The binder covered a mixed surface on the molecular chaperone HtpG from Flavobacteriales: a charged helix near the N-terminus, a stretch of strand with its flanking loops, and a greasy patch where a helix met a methionine-rich loop. All structures and outcomes described here were predicted by computer, and none was measured.

Target sequence: MTKEDEEKLKPVFEGLVSKDKFVVQFESMSETDVPMMITQSEFMRRMKEQQAMGGGGMNFMGNMPEMFNLVVNANHPLTSQILGEKSKKAQKNLAKQATDLALLAQGMLKGEELTAFIKRSVGLLSQEK

Starting minibinder, 89 residues: GEEELDREFRVAERVRGALERAVRRPTEAVRRAERRALVHAGQYRLARRRLRESRDPGERRAFRRMMGYALEDLQEALGRFRAAIEAAN

Folding the sequences together gives this model.
């Protein structure tokens, strides 16, 4: 996947997640790895390490910001399929399904969003033609 | 303060743009280095947006510290990006 392709896809995924919590990034993982995954930001890891050491210059309890990365696997066939969708609506819908799957894997898809994801998934499974 | 961080970030982003334009052989190493720089730049922008939206002094200090970390990481990643381009060219 080229740099130009990544630049085309990045806004699609940025429109599907909170810009206040997620940085979208691309990685070249195995074709058989997950299409997308969620990781904690480096800032979160550093702050946790400072707390564990007990000597940090920050006493910030209960107000620790949550920041994540949405990691898109540039080598996954699903990513290429999303890139190749000619309809912007179809592209957004496929990207939404893939992103929600990553959120589900982290326990971050709840309530109405989880219900909607399940309904879409049942709809896809019911298409046998 | 914040103004100095933003000034340095703008300089770093101009450097990143110049390096992106200088890529002639996008090897896996060059692409990896470029992606790392983009992540750190994104982390800086996210932290700055959260700082501007926050009214809690503790939260504001945390996001300002995040901006500092992200800027340092970006500057290091740009050094690696430059080195990867030079090795590929």
């Amino acid at each position: 996947m080229t740099k130009e392709d990544e630049e085309k896809l990045k806004p699609v995924f940025e429109g599907l997640v909170s810009k206040d919590k997620f940085v979208v990034q691309f990685e070249s993982m195995s074709e058989t790895d997950v299409p997308m995954m969620i990781t904690q930001s480096e800032f979160m890891r550093r702050m946790k390490e400072q707390q564990a050491m007990g000597g940090g210059g920050m006493n910030f309890m209960g107000n620790m910001p949550e920041m994540f990365n949405l990691v898109v696997n540039a080598n996954h066939p699903l990513t290429s399929q999303i890139l190749g969708e000619k309809s912007k609506k179809a592209q957004k819908n496929l990207a939404k399904q893939a992103t929600d799957l990553a959120l589900l894997a982290q326990g971050m898809l709840k309530g109405e969003e989880l219900t909607a994801f399940i309904k879409r998934s049942v709809g896809l499974l019911s298409q046998e033609k | 303060g914040e103004e100095e961080l933003d000034r340095e970030f703008r300089v770093a982003e101009r450097v990143r743009g110049a390096l992106e334009r200088a890529v002639r052989r996008p090897t896996e190493a060059v692409r990896r280095a470029e992606r790392r720089a983009l992540v750190h730049a994104g982390q800086y922008r996210l932290a700055r947006r959260r700082l501007r939206e926050s009214r809690d002094p503790g939260e504001r200090r945390a996001f300002r510290r995040m901006m500092g970390y992200a800027l340092e990481d970006l500057q290091e990643a740009l050094g690696r990006f430059r080195a990867a381009i030079e090795a590929a060219n």

At the start, the binder's E20 (helix 1) and R31, E34 and R35 (helix 2) formed salt bridges with the target's K3 and E6. Further along helix 2, L46 lay against the target's strand, while R49 and R50 held the loop around the target's D20. Helix 3 brought M66, Y69 and D73 to the target helix bearing F43 and R46. Each design applied one or more swaps to the binder and was compared with the running best.

## Design 1: E34R

E34R ranked far worse than the start. The helix 2 glutamate had formed a salt bridge with the target's K3. Arginine reached the target's E6 and E7 but put a positive charge beside K3. The pose shifted and the binder's R31 lost its hold on K3 and E6, suggesting that the reversal upset a whole network of charges.

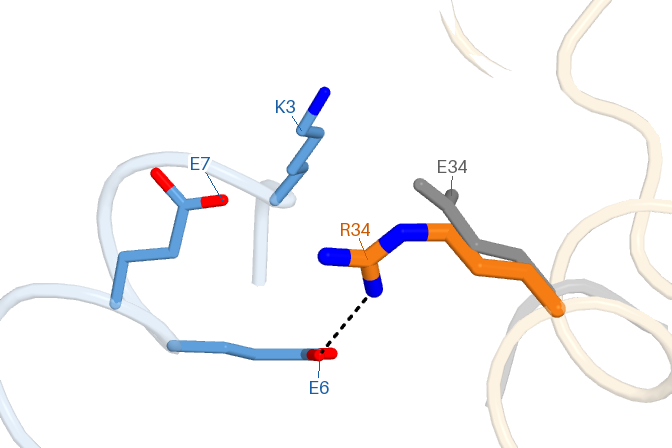
E34R with the target's K3, E6 and E7; in close-ups the old side chain is gray, the new one orange and target residues blue. In every panel, a dashed line is a polar contact in that particular model; only those that persist from model to model count as bonds in the text.

## Design 2: R35Y/D56N

The pair R35Y/D56N ranked far worse. R35 had made a salt bridge with the target's E6 and a hydrogen bond to S28, whereas the binder's loop residue D56 only grazed the target's F60. The variant could not be placed reliably, so its contacts were unknown, and this design alone could not separate the swaps.

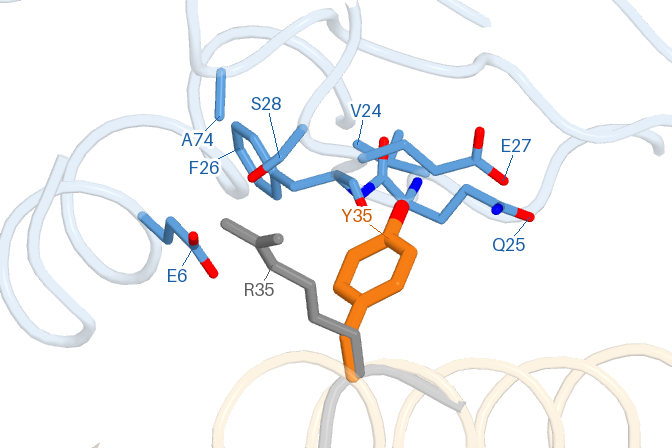
R35Y, laid onto the earlier pose, near the target's E6, F26 and S28.

## Design 3: L46Q/E59I

With L46Q/E59I, the binder ranked far worse. L46 had nestled among the target's D20 to V23 and M67. Glutamine instead hydrogen-bonded to the backbone of K19 to K21 and lost F22, and the binder moved. Position 59, on helix 3, stayed marginal. The new polar contacts may have been a poor trade for leucine's hydrophobic fit, though neither swap was tested alone.

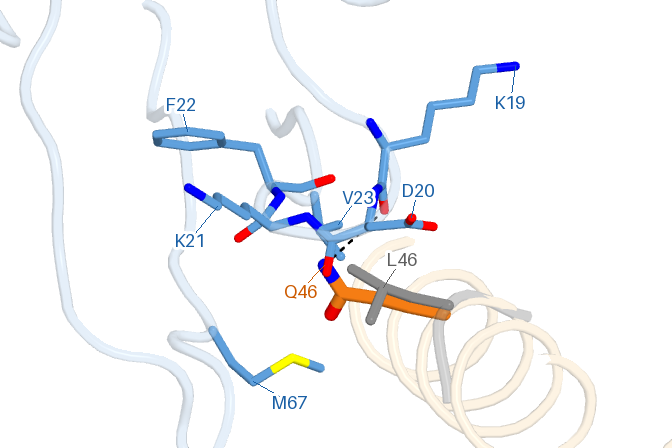
L46Q among the target's K19 to V23 and M67.

## Design 4: R31K/E34K

R31K/E34K also ranked far worse. These helix 2 neighbours had paired with the target's E6 and K3, respectively, and no dependable pose emerged with the lysines. R31K kept its charge, while E34K reversed one beside K3. Repulsion there would fit Design 1 too, although R31K may have contributed.

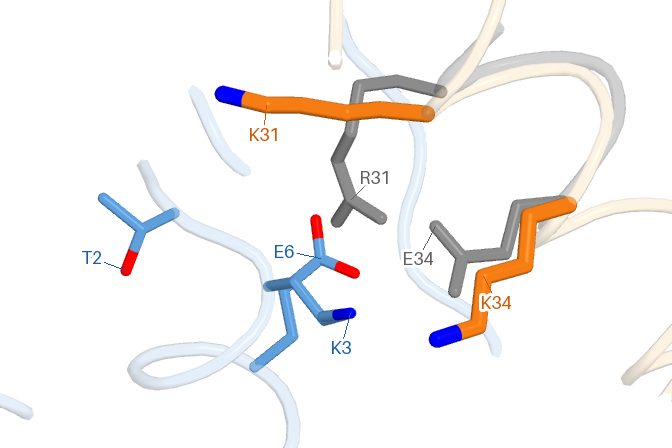
R31K/E34K beside the target's T2, K3 and E6.

## Design 5: R35Y

On its own, R35Y ranked far worse, so the drop in Design 2 did not require D56N. Again the binder's placement was uncertain. Tyrosine could not reproduce arginine's salt bridge with the target's E6, and its rigid ring may have fitted poorly where arginine had reached S28.

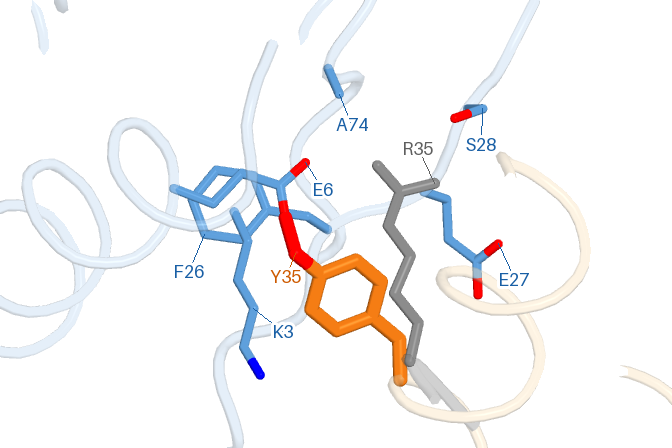
R35Y with the target's E6, F26, E27 and S28.

## Design 6: Y69W

Y69W ranked better and became the running best. The helix 3 tyrosine had rested on the target's F43 and R46 and hydrogen-bonded to Q50. Tryptophan gave up that bond but still lay against those residues, and it extended to M47 and M58. Its broader ring probably suited this patch because flexible methionine side chains mould well around an aromatic face.

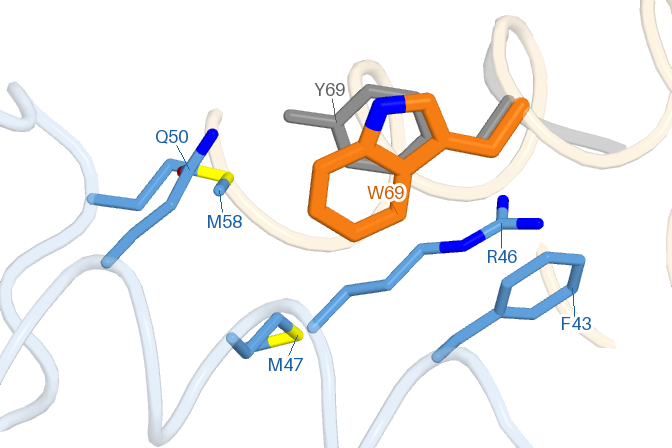
Y69W against the target's F43, R46, M47, Q50 and M58.

## Design 7: E20Q/W69F

E20Q/W69F ranked worse, so W69 stayed. Neutral glutamine lost the salt bridge from helix 1 to the target's K3, and phenylalanine kept most of tryptophan's partners but fell short of M58. Either loss could explain the result, which came despite new contacts from the binder's Q43 and R65 to the target's N69 and M47.

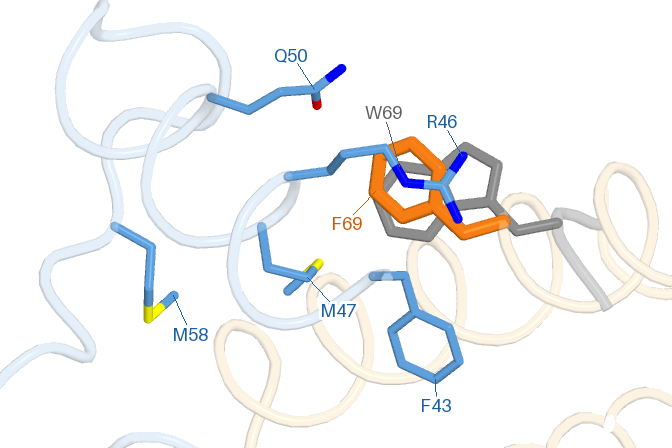
W69F with the target's F43, R46, M47, Q50 and M58.

## Design 8: V39T/E53Q

Together, V39T/E53Q ranked better, and both helix 2 swaps were carried forward. Threonine, similar in shape to valine, kept the contact with the target's Q25 and added a hydrogen bond to it. Glutamine removed a negative charge from beside the target's D20. The binder's Q43 also gained the target's V23 and N69, while M66 lost M67. Both swaps made chemical sense, but their shares of the gain were unknown.

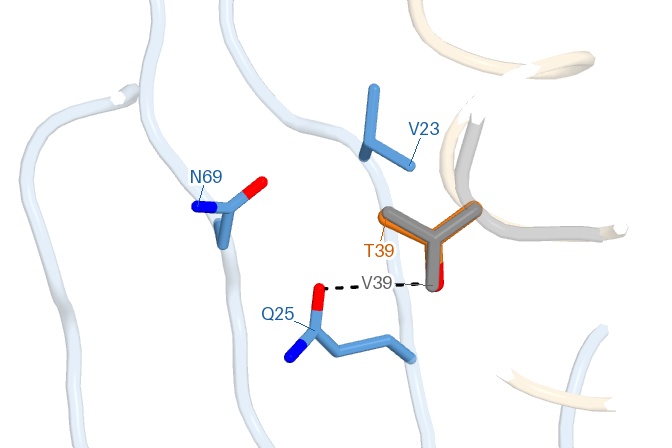
V39T near the target's V23, Q25 and N69.

## Design 9: R35N/E59L

R35N/E59L ranked about the same and was not kept. Asparagine replaced the salt bridge to the target's E6 with a hydrogen bond and let go of F26 and S28. Leucine settled against the target's M64, where glutamate had only brushed N63. A loss and a gain may have cancelled, or both swaps may have mattered little.

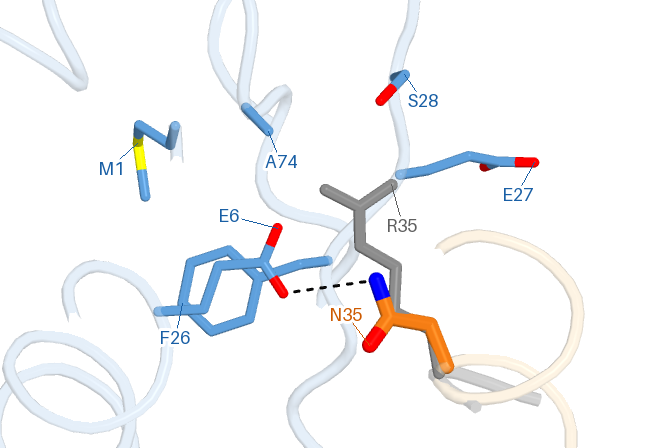
R35N with the target's E6, F26 and S28.

## Design 10: E20K/G58A

The swaps E20K/G58A ranked worse. Lysine found a salt bridge with the target's E7, but turned the attraction to K3 into a meeting of like charges, and the binder's R31 slipped off K3. Position 58, on helix 3, hardly met the target in either form. The charge reversal was therefore the likelier cause, though it was not isolated.

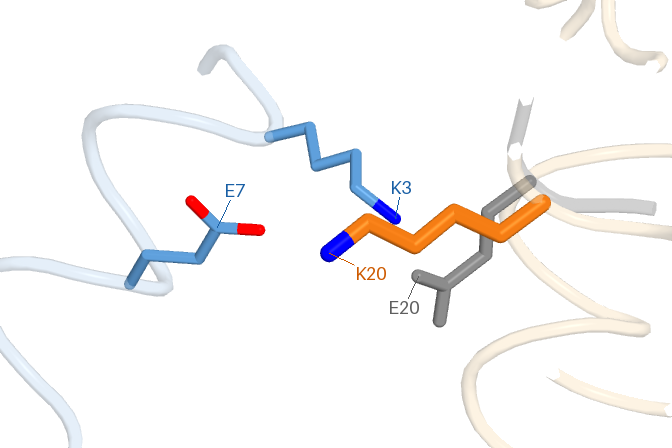
E20K near the target's K3 and E7.

## Design 11: A47R/R49K

A47R/R49K ranked far worse. On helix 2, alanine had only skimmed the target's M67, and arginine reached out to pair with E42. Lysine at 49 kept the salt bridge to the target's D20 but lost arginine's contacts with K19, including a backbone hydrogen bond. The pose changed, suggesting that these salt bridges were not enough to preserve the helix's fit.

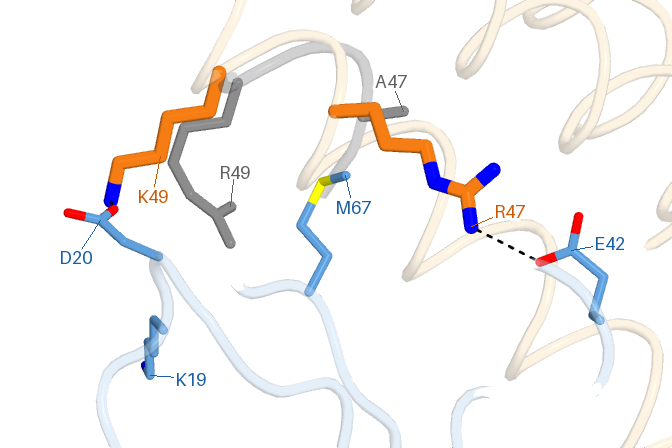
A47R/R49K with the target's K19, D20, E42 and M67.

## Design 12: A47L/E59L

A47L/E59L ranked better and took over as the running best. Both positions had been at the fringe of contact. Now L47 lay against the target's F43 and M67, and L59 against N63 and M64, while the binder's Q53 gained a hydrogen bond to the target's D20. Fuller cover of the greasy patch plausibly helped. E59L had also appeared in Design 9, but neither leucine was tried alone.

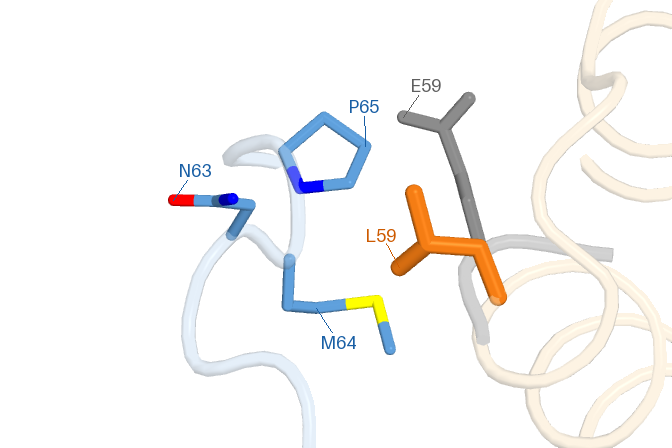
E59L beside the target's N63, M64 and P65.

## Design 13: L47Y/R50Y

Against the new running best, L47Y/R50Y ranked far worse. Y47 kept leucine's partners and added a hydrogen bond to the target's S41. Y50 kept arginine's bond to the backbone of the target's D20 and also reached M67. These contacts did not explain the drop. Nearby, however, the binder's L46 lost the target's K21 and F22, and Q53 lost its bond to D20, so the rings may have disturbed their neighbours.

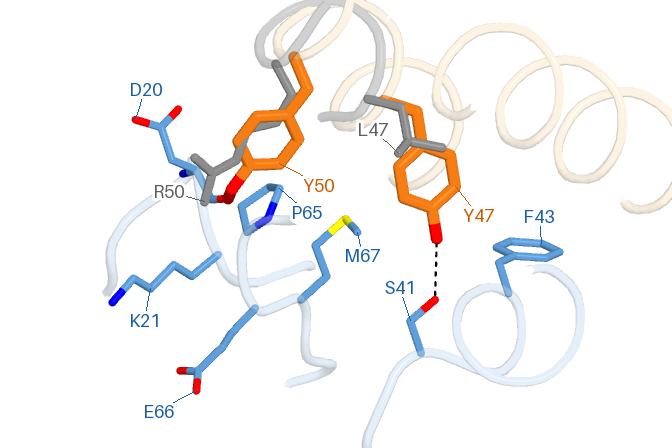
L47Y/R50Y among the target's D20, S41, F43, P65 and M67.

## Design 14: R50F/D73R

With R50F/D73R, the design ranked far worse, and its pose was unresolved. R50 had hydrogen-bonded to the backbone of the target's D20, which a phenylalanine side chain cannot do. D73, on helix 3, had paired with the target's R46, which arginine would be expected to repel. Either change could have been responsible.

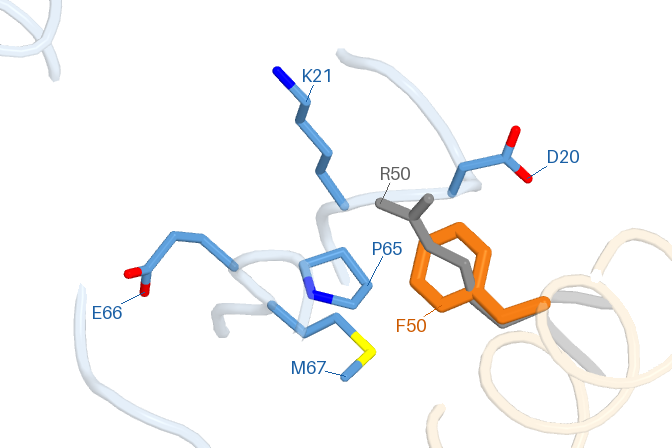
R50F, laid onto the earlier pose, near the target's D20, P65 and M67.

## Design 15: L47F

The single swap L47F ranked worse. Phenylalanine touched the target's F43 and M67 just as leucine had, and the binder's M66 and A70 even gained contacts. The contacts thus gave no clear reason, though leucine's smaller, branched shape may have fitted better than a flat ring.

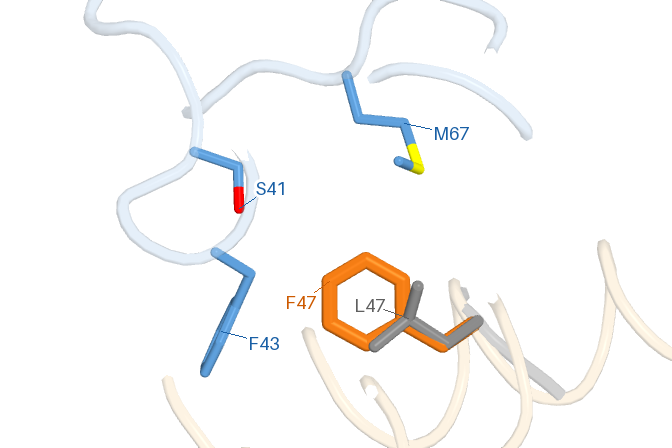
L47F with the target's S41, F43 and M67.

## Design 16: Q43L/M66E

Q43L/M66E ranked far worse and gave no trustworthy pose. The binder's Q43, on helix 2, had hydrogen-bonded to the target's N69, a bond leucine could not supply. M66 had sat among the target's F43, M47 and M64. Burying glutamate's charge there would probably be costly, though its effect could not be separated from that of Q43L.

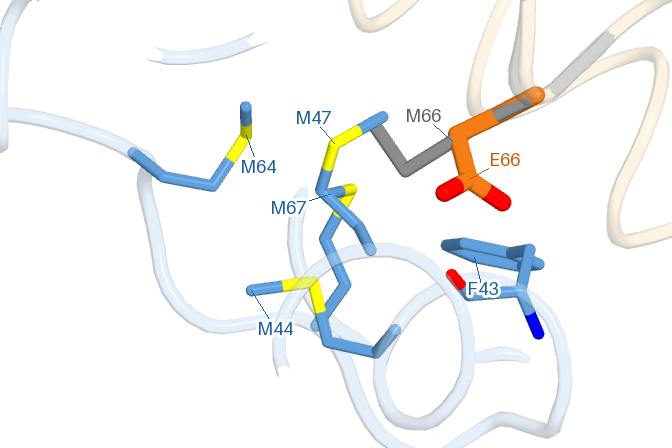
M66E, laid onto the earlier pose, among the target's F43, M47 and M64.

## Design 17: D56E/A62M

D56E/A62M ranked about level with the running best, which stayed in place. Loop position 56 remained peripheral. On helix 3, methionine met the target's M47 and P65, where alanine had made only glancing contacts. The binder's L59 and F63 both lost the target's M64, however, so packing seemed to have been redistributed with no net benefit.

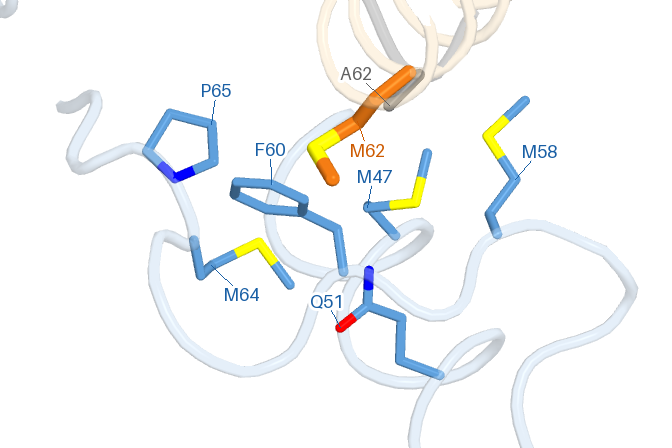
A62M near the target's M47, M64 and P65.

## Design 18: R35M/L47Y

The combination R35M/L47Y ranked far worse, with no reliable placement. Methionine offered length without the charge that had paired R35 with the target's E6. Tyrosine put a ring where leucine had fitted against the target's F43 and M67. Earlier designs made both swaps plausible causes.

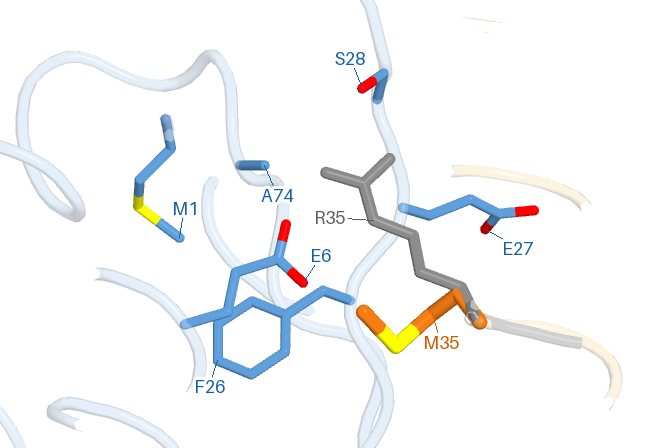
R35M, laid onto the earlier pose, beside the target's E6, F26 and S28.

## Design 19: A62Y/R65V

A62Y/R65V ranked far worse. Both new helix 3 residues touched the target's M47, but valine lacked arginine's hydrogen bond to Q50. The binder shifted, separating its Q43 from the target's V23 and breaking the bond from Q53 to D20. Tyrosine's bulk, the missing bond to Q50 or both may have caused the move.

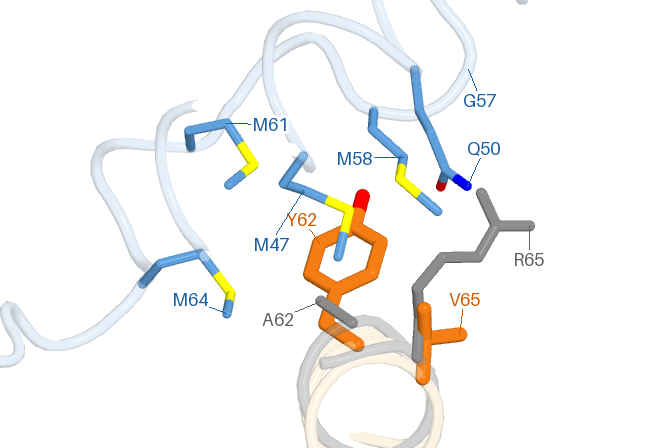
A62Y/R65V with the target's M47, Q50, M58 and M64.

## What the predictions favored

The overall best was Design 12, carrying V39T/A47L/E53Q/E59L/Y69W. It ranked far better than the start, and its interface was predicted with confidence.

Final sequence: GEEELDREFRVAERVRGALERAVRRPTEAVRRAERRALTHAGQYRLLRRRLRQSRDPGLRRAFRRMMGWALEDLQEALGRFRAAIEAAN

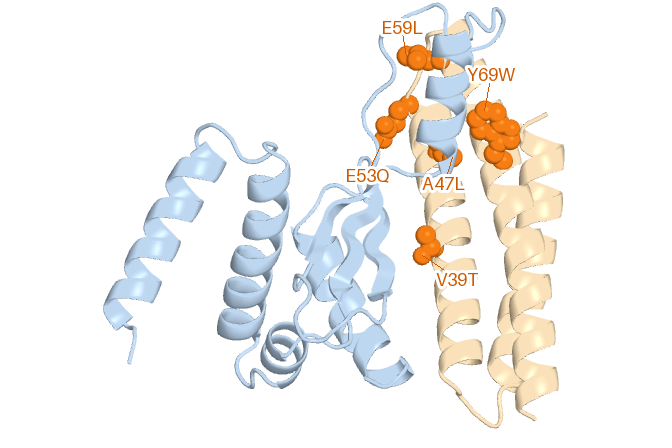
The final complex, with the target pale blue, the binder pale orange and side chains that differ from the start as orange spheres.

Over the target's F43 and nearby methionines, the predictions favored hydrophobic side chains of suitable shape. Single swaps supported tryptophan over tyrosine at binder position 69 and leucine over phenylalanine at 47. L59, F63 and M66 completed that cover, and L46 extended it to the target's strand.

Around this core, they favored complementary charges: binder acids at 20 and 34 for the target's K3, arginines at 31 and 35 for E6, arginines at 49 and 50 with a neutral Q53 for the D20 loop, and an acid at 73 for R46. The binder's polar T39, Q43 and R65 met the target's Q25, N69 and Q50. Much of this evidence came from paired swaps and was less certain for individual positions.

The predictions argued against replacing the acids near the target's K3 with positive residues, and against aromatic rings at binder positions 35 and 47. More tentatively, they disfavored polar or charged side chains at 46 and 66. Added contacts alone were a poor guide, since several designs gained them while dislodging others and ranked worse.